# Mutating an antibody Fv against ribosome modulation factor

The target is ribosome modulation factor from Gammaproteobacteria: MKRLKRDRIQRAFDKGYQLGLAGRSKENCPFLTGLARIKWLEGWREGRNDWREGLTDALTCYKLSGF

The starting Fv, numbered sequentially along its heavy and light chains: VH: QVQLQQSGAELMNPGASVKISCKSTGYVSEGASIEWVKQRPGHGLEWMGEINPAKGTTNHNEKFKGKAIFTADASSNTAYMELSSLTSEDSAVYYCARRPRKLKNSLTYWGQGTLVTVSA VL: DVLMTQTPLSLPVSLGDQASISCRSSQTLYSSLNNNPLEWYLQKPGQSPKLLIYKISNRFSGVPDRVSGSGSGTDFTLKISRVEAEDLGVYYCFQRESDILTFGGGTKLEIK

Predicted starting complex, target first:
């Protein structure tokens, strides 16, 4: 399993979220294909939406832990 | 109720610069981004970019990098767009718009528009 | 950039007709719980645009049931089941998926 692969996938989401929240381009995604890319982009979309709403870093911690 | 009030119409000479303001009144999230939209006569809507006033970060449509500068003054709840090196192609109505919340209502507030006319 | 292609550019109708407006994106738009990839706006002469539909198919408050949105992937549609005078104006789709947001070219709904 599965747990280590889930931790890696969660890290992909978290990295995407951090860049989206920073207002950085989704072209910074380090993954070309696969589940890691999909999760990174999902994170990025949430982070970008939070960037547009002006959410704080405290809410960032909440969002990242809310899986 | 939130309102976006834009500065008045501008008649400008070619090569000049103009600064358009967009003041938010009512209860609105201080960090919610402000978006800018251009509409030339006889043309559709064109997204120019946005600013996050809490972080000061911006995001530009590539077409408008170097043409438009976005700034914000949190103390007055006012966002600004400055257009430089004006040409007749910059003659348009410019709108500001703001979205308060993603999770409740997808409500977008629009300013009334600012007409910029660049003389020939 | 994500290109948004609207058809038709002009849509003449009689009152009471059904109207259908197409919007096609150059890239797949993804919907998720916290994502709003596509919106529809109506602009009447001399007015600012007004939001009609968000998240592809959700009607904004005060928008009548005769206005509906649908679609997925790259193909999206706005339908008006019985056109009334208040529905006339220019309709725009707007994508919010990418870094750069883009409008469609617009569709003018007008009386024959």
């Amino acid at each position: 399993m599965k747990r280590l692969k889930r931790d890696r996938i969660q890290r992909a989401f978290d990295k995407g979220y951090q860049l989206g929240l920073a207002g950085r381009s989704k072209e910074n995604c380090p993954f070309l294909t696969g589940l890691a890319r999909i999760k990174w982009l999902e994170g990025w979309r949430e982070g970008r939406n939070d960037w547009r709403e002006g959410l704080t870093d405290a809410l960032t911690c909440y969002k990242l832990s809310g899986f | 109720q939130v309102q976006l009030q834009q500065s008045g119409a501008e008649l400008m000479n070619p090569g000049a610069s103009v600064k358009i303001s967009c003041k938010s009144t009512g209860y609105v999230s201080e960090g919610a981004s402000i978006e800018w939209v251009k509409q030339r006569p006889g043309h559709g809507l064109e997204w120019m970019g946005e600013i996050n006033p809490a972080k000061g970060t911006t995001n530009h449509n590539e077409k408008f990098k170097g043409k438009a500068i976005f700034t914000a003054d949190a103390s007055s709840n006012t966002a600004y767009m400055e257009l430089s090196s004006l040409t007749s192609e910059d003659s348009a109505v410019y709108y500001c718009a703001r979205r308060p919340r993603k999770l409740k209502n997808s409500l977008t507030y629009w300013g009334q528009g600012t007409l910029v006319t660049v003389s020939a | 950039d994500v290109l948004m292609t609207q058809t038709p550019l002009s849509l003449p109708v009689s009152l009471g007709d059904q109207a259908s407006i197409s919007c096609r994106s150059s890239q797949t738009l993804y919907s998720s719980l916290n994502n709003n990839p596509l919106e529809w706006y109506l602009q009447k002469p001399g007015q600012s645009p007004k939001l009609l539909i968000y998240k592809i198919s959700n009607r904004f408050s005060g928008v009548p049931d005769r206005v509906s949105g649908s679609g997925s992937g790259t193909d999206f549609t706005l339908k008006i089941s019985r056109v009334e005078a208040e529905d006339l104006g220019v309709y725009y789709c707007f994508q919010r998926e990418s870094d750069i947001l883009t409008f469609g070219g617009g569709t003018k709904l007008e009386i024959k």

Every structure and binding outcome here comes from computational prediction rather than measurement.

## Light E97F

Q: What does light E97F, in CDR-L3, do to the starting design?

A: It reduces predicted binding. The glutamate forms salt bridges with target K26 and R45 and packs against R45, whereas the mutant cannot be placed reliably on the target. Losing that charge pairing probably contributes. The starting design remains the template.

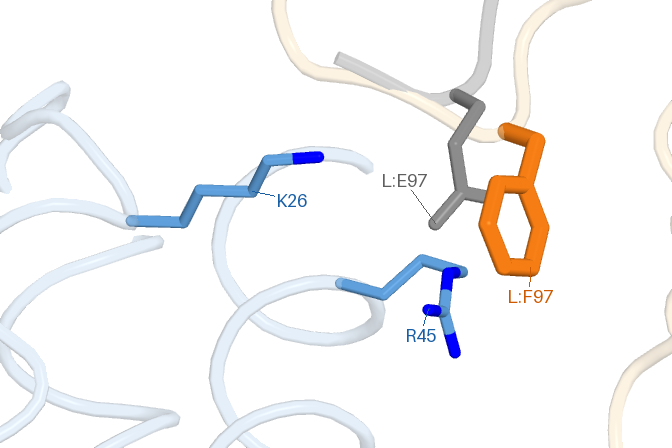
Light E97F with target K26 and R45, showing the old side chain in gray, the new one in orange and target residues in blue. Dashes in these pictures mark polar contacts in a single prediction; the discussion ignores those that don't recur across predictions.

## Light P37Y + E97F + D99E

Q: What about light P37Y + E97F + D99E, spanning CDR-L1 and CDR-L3?

A: Predicted binding improves. Where the proline has no steady contact, light Y37 packs against target R45 and hydrogen-bonds to target E46. Light F97 meets the same arginine through packing and a backbone hydrogen bond. Light E99 keeps the aspartate's contacts with target S25, K26, W44 and R48, adds packing on K26, and no longer sits close to the like-charged target E27.

Nearby, light S32 and L33 engage target E42 and F13 respectively, while light Y30 leaves target R45. The phenylalanine's effect seems to depend on its neighbors, or to be outweighed by them. All three mutations enter the template, with no individual credit.

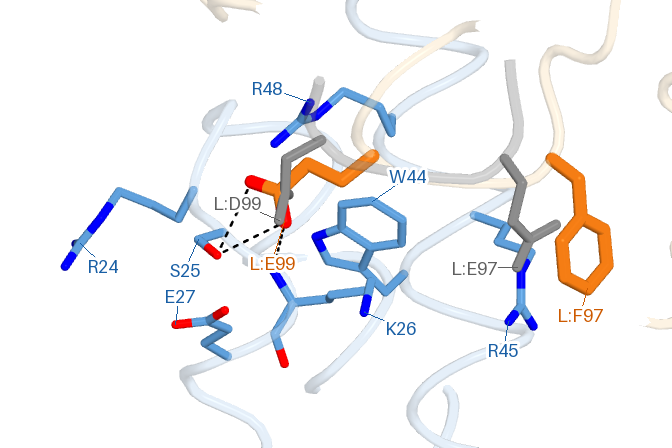
Light D99E + E97F with target residues including S25, K26, E27, W44, R45 and R48.

## Light Y37I

Q: How does light Y37I, a branched aliphatic residue in CDR-L1, fare?

A: Predicted binding is greatly reduced. The tyrosine touches target R45 and E46, but isoleucine yields no dependable complex. It plausibly lacks the reach and flat ring that suit packing against an arginine. The template keeps tyrosine.

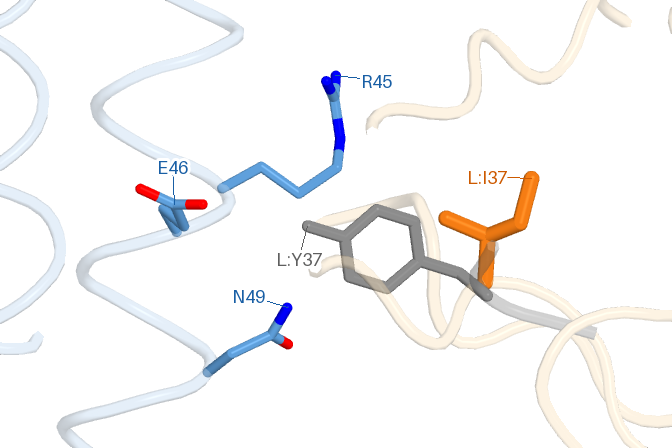
Light Y37I with target R45, E46 and N49.

## Heavy E30N + light R96T

Q: What follows from heavy E30N + light R96T, in CDR-H1 and CDR-L3?

A: The pair improves predicted binding and joins the template. Light R96 holds a positive charge near target R52, which threonine only grazes. Heavy E30 has no steady contact, and asparagine brushes target E53 and G54.

Relief of repulsion is a reasonable guess, though neither mutation is tested alone and the effects in CDR-H3 are mixed. Heavy K104 gains packing on target E53, but heavy R99 loses its packing and salt bridge there and approaches the like-charged target R52.

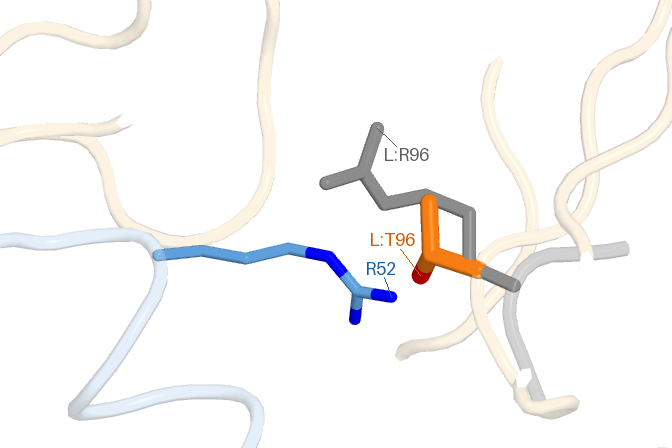
Light R96T with target R52.

## Light I56A

Q: What is the effect of light I56A, in CDR-L2?

A: Predicted binding is essentially unchanged. Neither side chain holds a target contact. Heavy T57 loses packing on target W51 and light S32 a hydrogen bond to target E42, apparently at little cost. The mutation is not kept.

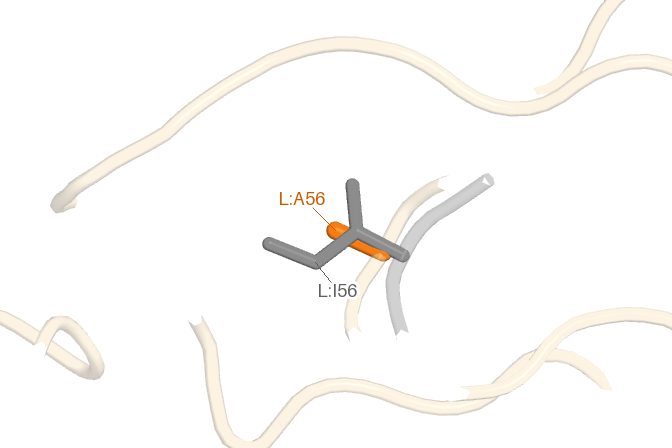
Light I56A, with no target residue near enough to draw.

## Heavy A32M + light Y37F

Q: How does heavy A32M + light Y37F, in the first CDR of each chain, compare?

A: This mutant has reduced predicted binding, so the template stands. Heavy position 32 still packs against target E53, the light 37 ring still lies against target R45, and light N34 even gains a hydrogen bond to target E46. These contacts do not explain the decline.

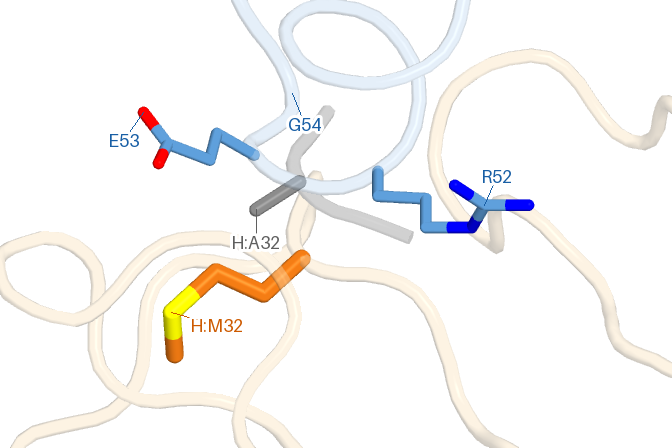
Heavy A32M with target R52, E53 and G54.

## Light S31D

Q: What happens when light S31D adds an acid to CDR-L1?

A: Predicted binding is improved. Serine only skims target E42, while aspartate packs against it and forms a salt bridge with target R45. That attraction seems to outweigh the like charge of E42. Hydrogen bonds also appear from light S32 to target K39, from light N34 to target E46 and, through backbone, between heavy K104 and target E53. This mutant becomes the template.

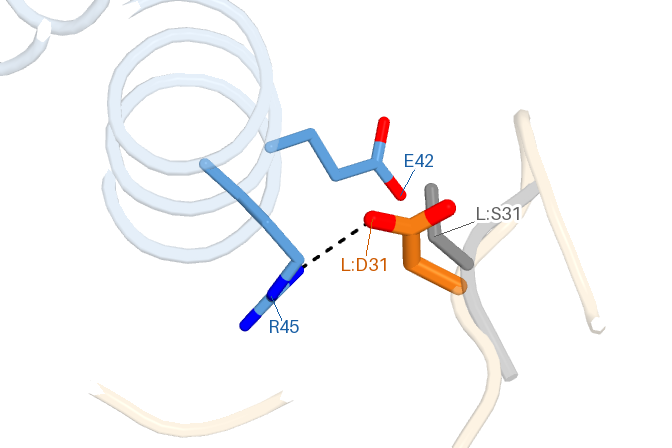
Light S31D with target E42 and R45.

## Heavy G31D + light D31Y

Q: Where does heavy G31D + light D31Y, in CDR-H1 and CDR-L1, lead?

A: To sharply reduced predicted binding. Light Y31 packs against target E42 and R45 but cannot form the salt bridge. Light S32 loses hydrogen bonds to target K39 and E42, as does heavy K104 to target E53. Heavy D31 rests on target G54, which glycine only brushes. The lost salt bridge is a likely cause, though replacing a flexible glycine may also matter. Neither mutation is kept.

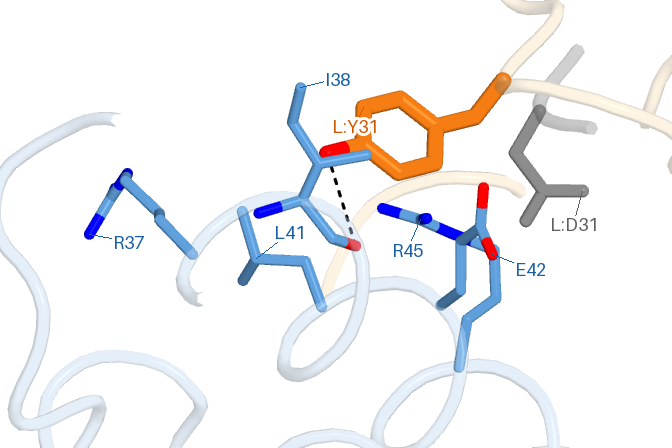
Light D31Y with target R37, I38, L41, E42 and R45.

## Heavy N59G + light F97G + light L101I

Q: What comes of heavy N59G + light F97G + light L101I, in CDR-H2 and CDR-L3?

A: Predicted binding falls steeply, and the mutant is set aside. In the template, light F97 lies against target R45, light L101 lies against target R52, and heavy N59 grazes target R48, W51 and R52. The mutant has no reliable docking. The glycines may remove packing and loosen the loops, but the isoleucine could contribute too.

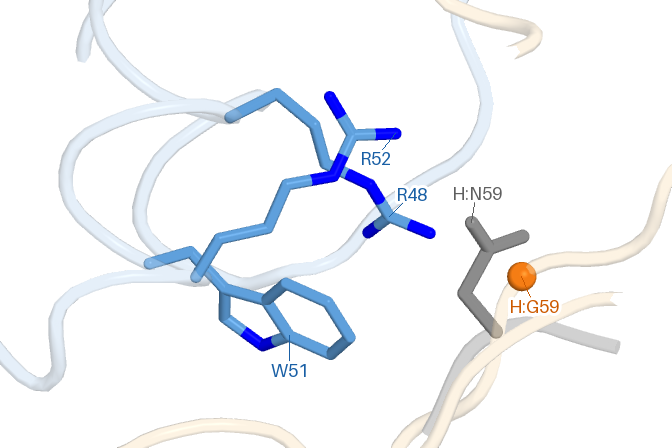
Heavy N59G with target R48, W51 and R52.

## Heavy E50L + light Y37S

Q: And heavy E50L + light Y37S, in CDR-H2 and CDR-L1?

A: Predicted binding is much reduced, with no convincing complex. Heavy E50 forms salt bridges with target R48 and R52, which leucine cannot do. Light Y37 packs on target R45 and now hydrogen-bonds to target N49, probably beyond a serine's reach. Either loss could be responsible, and the template stays.

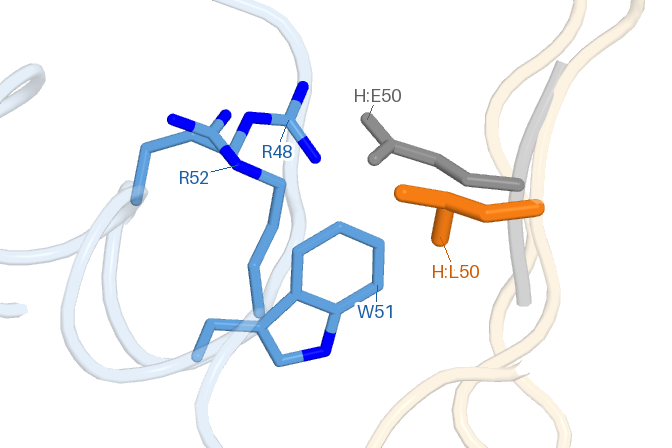
Heavy E50L with target R48, W51 and R52.

## Heavy A32V + L103R

Q: What does heavy A32V + L103R do in CDR-H1 and CDR-H3?

A: It leaves predicted binding about the same. Both original residues touch target E53 only lightly. Valine now packs against it, and arginine makes a backbone hydrogen bond with it but no salt bridge. The added contacts bring no clear benefit, and the pair is not adopted.

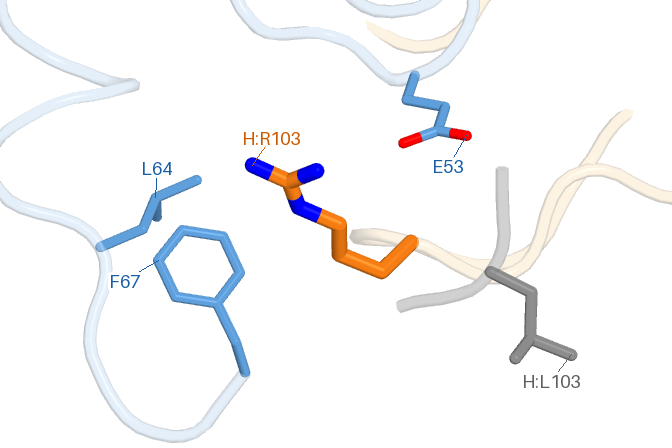
Heavy L103R with target E53, L64 and F67.

## Heavy S29I + heavy A32K + light L101K

Q: How does heavy S29I + heavy A32K + light L101K, in CDR-H1 and CDR-L3, turn out?

A: A large reduction in predicted binding rules it out. Heavy S29 has no stable contact, heavy A32 skims target R52, E53 and G54, and light L101 packs against target R52. Lysines near that arginine could repel it, but the mutant's placement is too uncertain to show this.

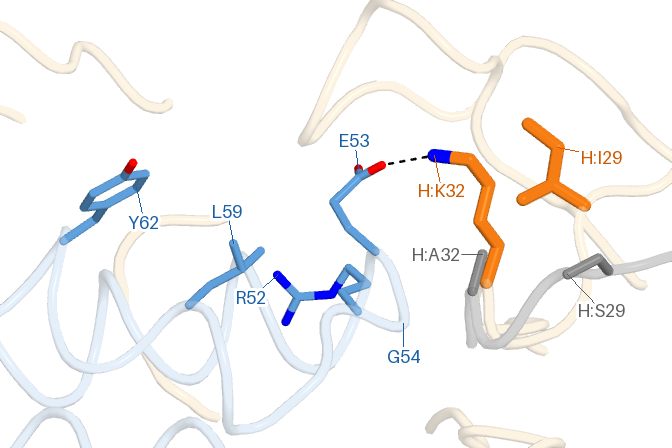
Heavy A32K + S29I with target R52, E53, G54, L59 and Y62.

## Heavy N59T + light E99G

Q: What about heavy N59T + light E99G, in CDR-H2 and CDR-L3?

A: Predicted binding is strongly reduced, and no trustworthy pose emerges. Glycine removes the side chain that hydrogen-bonds to target S25 and the K26 backbone, packs on target W44 and pairs with target R48. Heavy N59 makes only glancing contacts, so light E99G is the likelier cause, though it is not isolated. The template is retained.

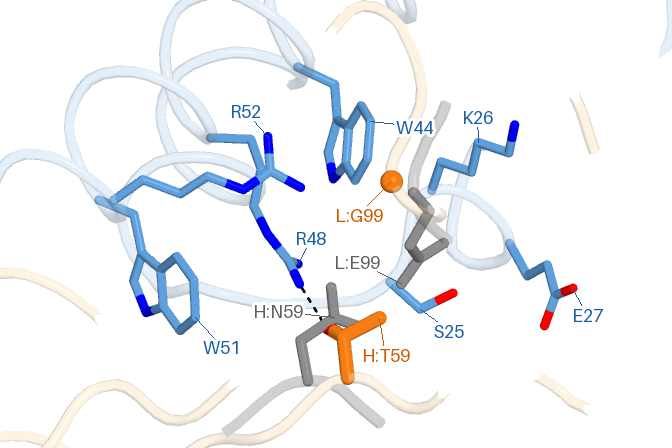
Light E99G + heavy N59T with target residues including S25, K26, W44, R48, W51 and R52.

## Heavy A32L + light Y37R + light E99W

Q: What results from heavy A32L + light Y37R + light E99W, across CDR-H1, CDR-L1 and CDR-L3?

A: Predicted binding drops far below the template's, and the mutant, lacking a settled pose, is discarded. Light R37 would put a positive charge where tyrosine meets target R45, and light W99 cannot keep the salt bridge to target R48. Both are plausible causes, and leucine in place of the lightly contacting heavy A32 may add to them.

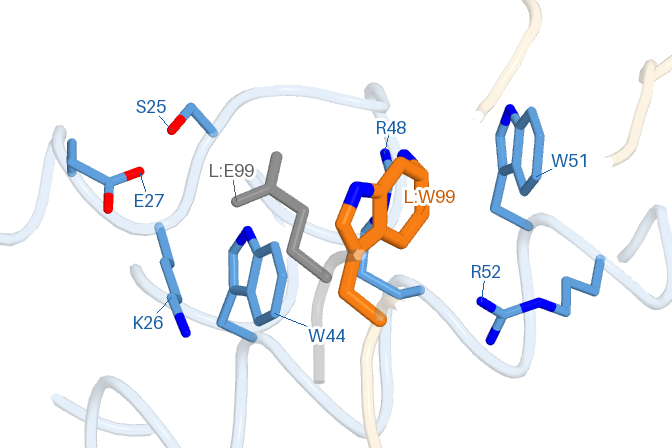
Light E99W with target residues including S25, K26, W44 and R48.

## Heavy S29Y

Q: What happens when heavy S29Y puts a ring into CDR-H1?

A: There is no clear change in predicted binding. Neither serine nor tyrosine engages the target steadily, which probably explains the tolerance. Serine stays in the template.

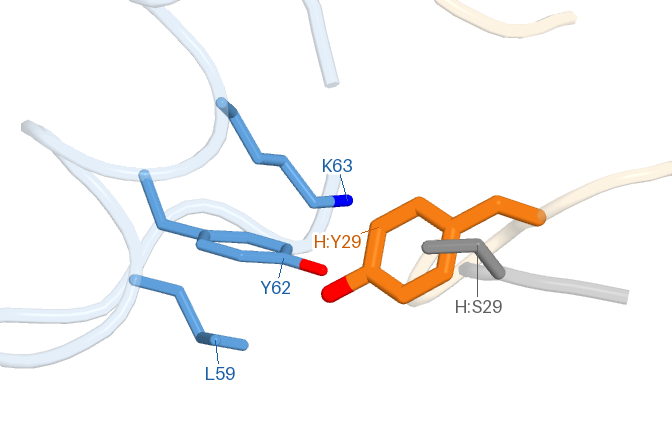
Heavy S29Y with target L59, Y62 and K63.

## Heavy A32G

Q: How does heavy A32G, removing a methyl group from CDR-H1, fare?

A: Predicted binding is about level. Like alanine, glycine just brushes target R52, E53 and G54, so the methyl seems to add little. The backbone hydrogen bond between heavy K104 and target E53 disappears without evident cost. Alanine is retained.

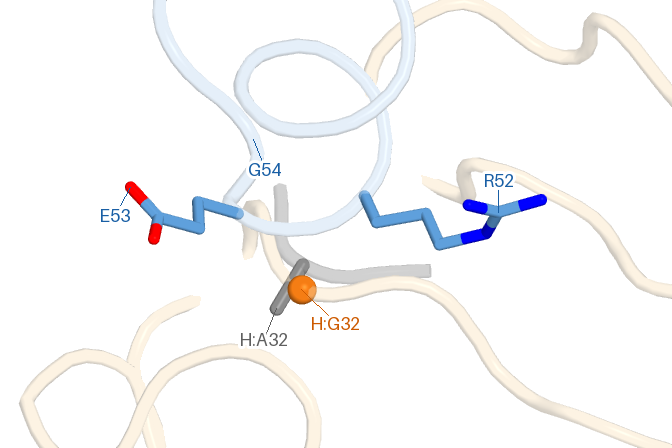
Heavy A32G with target R52, E53 and G54.

## The best design and what the target wants

The best design carries heavy E30N and light S31D + P37Y + R96T + E97F + D99E. Its predicted binding is greatly improved over the start, and its interface is modelled with moderate confidence.

Its sequence: VH: QVQLQQSGAELMNPGASVKISCKSTGYVSNGASIEWVKQRPGHGLEWMGEINPAKGTTNHNEKFKGKAIFTADASSNTAYMELSSLTSEDSAVYYCARRPRKLKNSLTYWGQGTLVTVSA VL: DVLMTQTPLSLPVSLGDQASISCRSSQTLYDSLNNNYLEWYLQKPGQSPKLLIYKISNRFSGVPDRVSGSGSGTDFTLKISRVEAEDLGVYYCFQTFSEILTFGGGTKLEIK

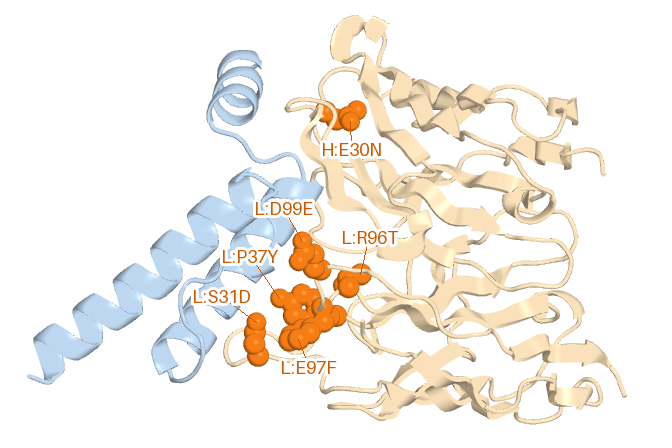
The whole final complex, with the target in pale blue, the binder in pale orange and side chains that differ from the start as orange spheres.

The predictions favor a binder that meets target R45, R48 and R52 with acids and close packing. Around target R45, that means aspartate at light 31 and tyrosine at light 37, with phenylalanine at light 97 favored only in combination. Around target R48 and R52, it means glutamates at light 99 and heavy 50, leucine at light 101 and a neutral residue at light 96. Several of these preferences rest on combined mutations. Heavy S33, N52 and T57, never varied, supply hydrogen bonds to target W51 or R52.

The predictions disfavor mutants that remove those acids, replace light Y37 or put lysines near target R52. They show little to gain from the single mutations at light 56 and heavy 29, or from swapping among small side chains at heavy 32.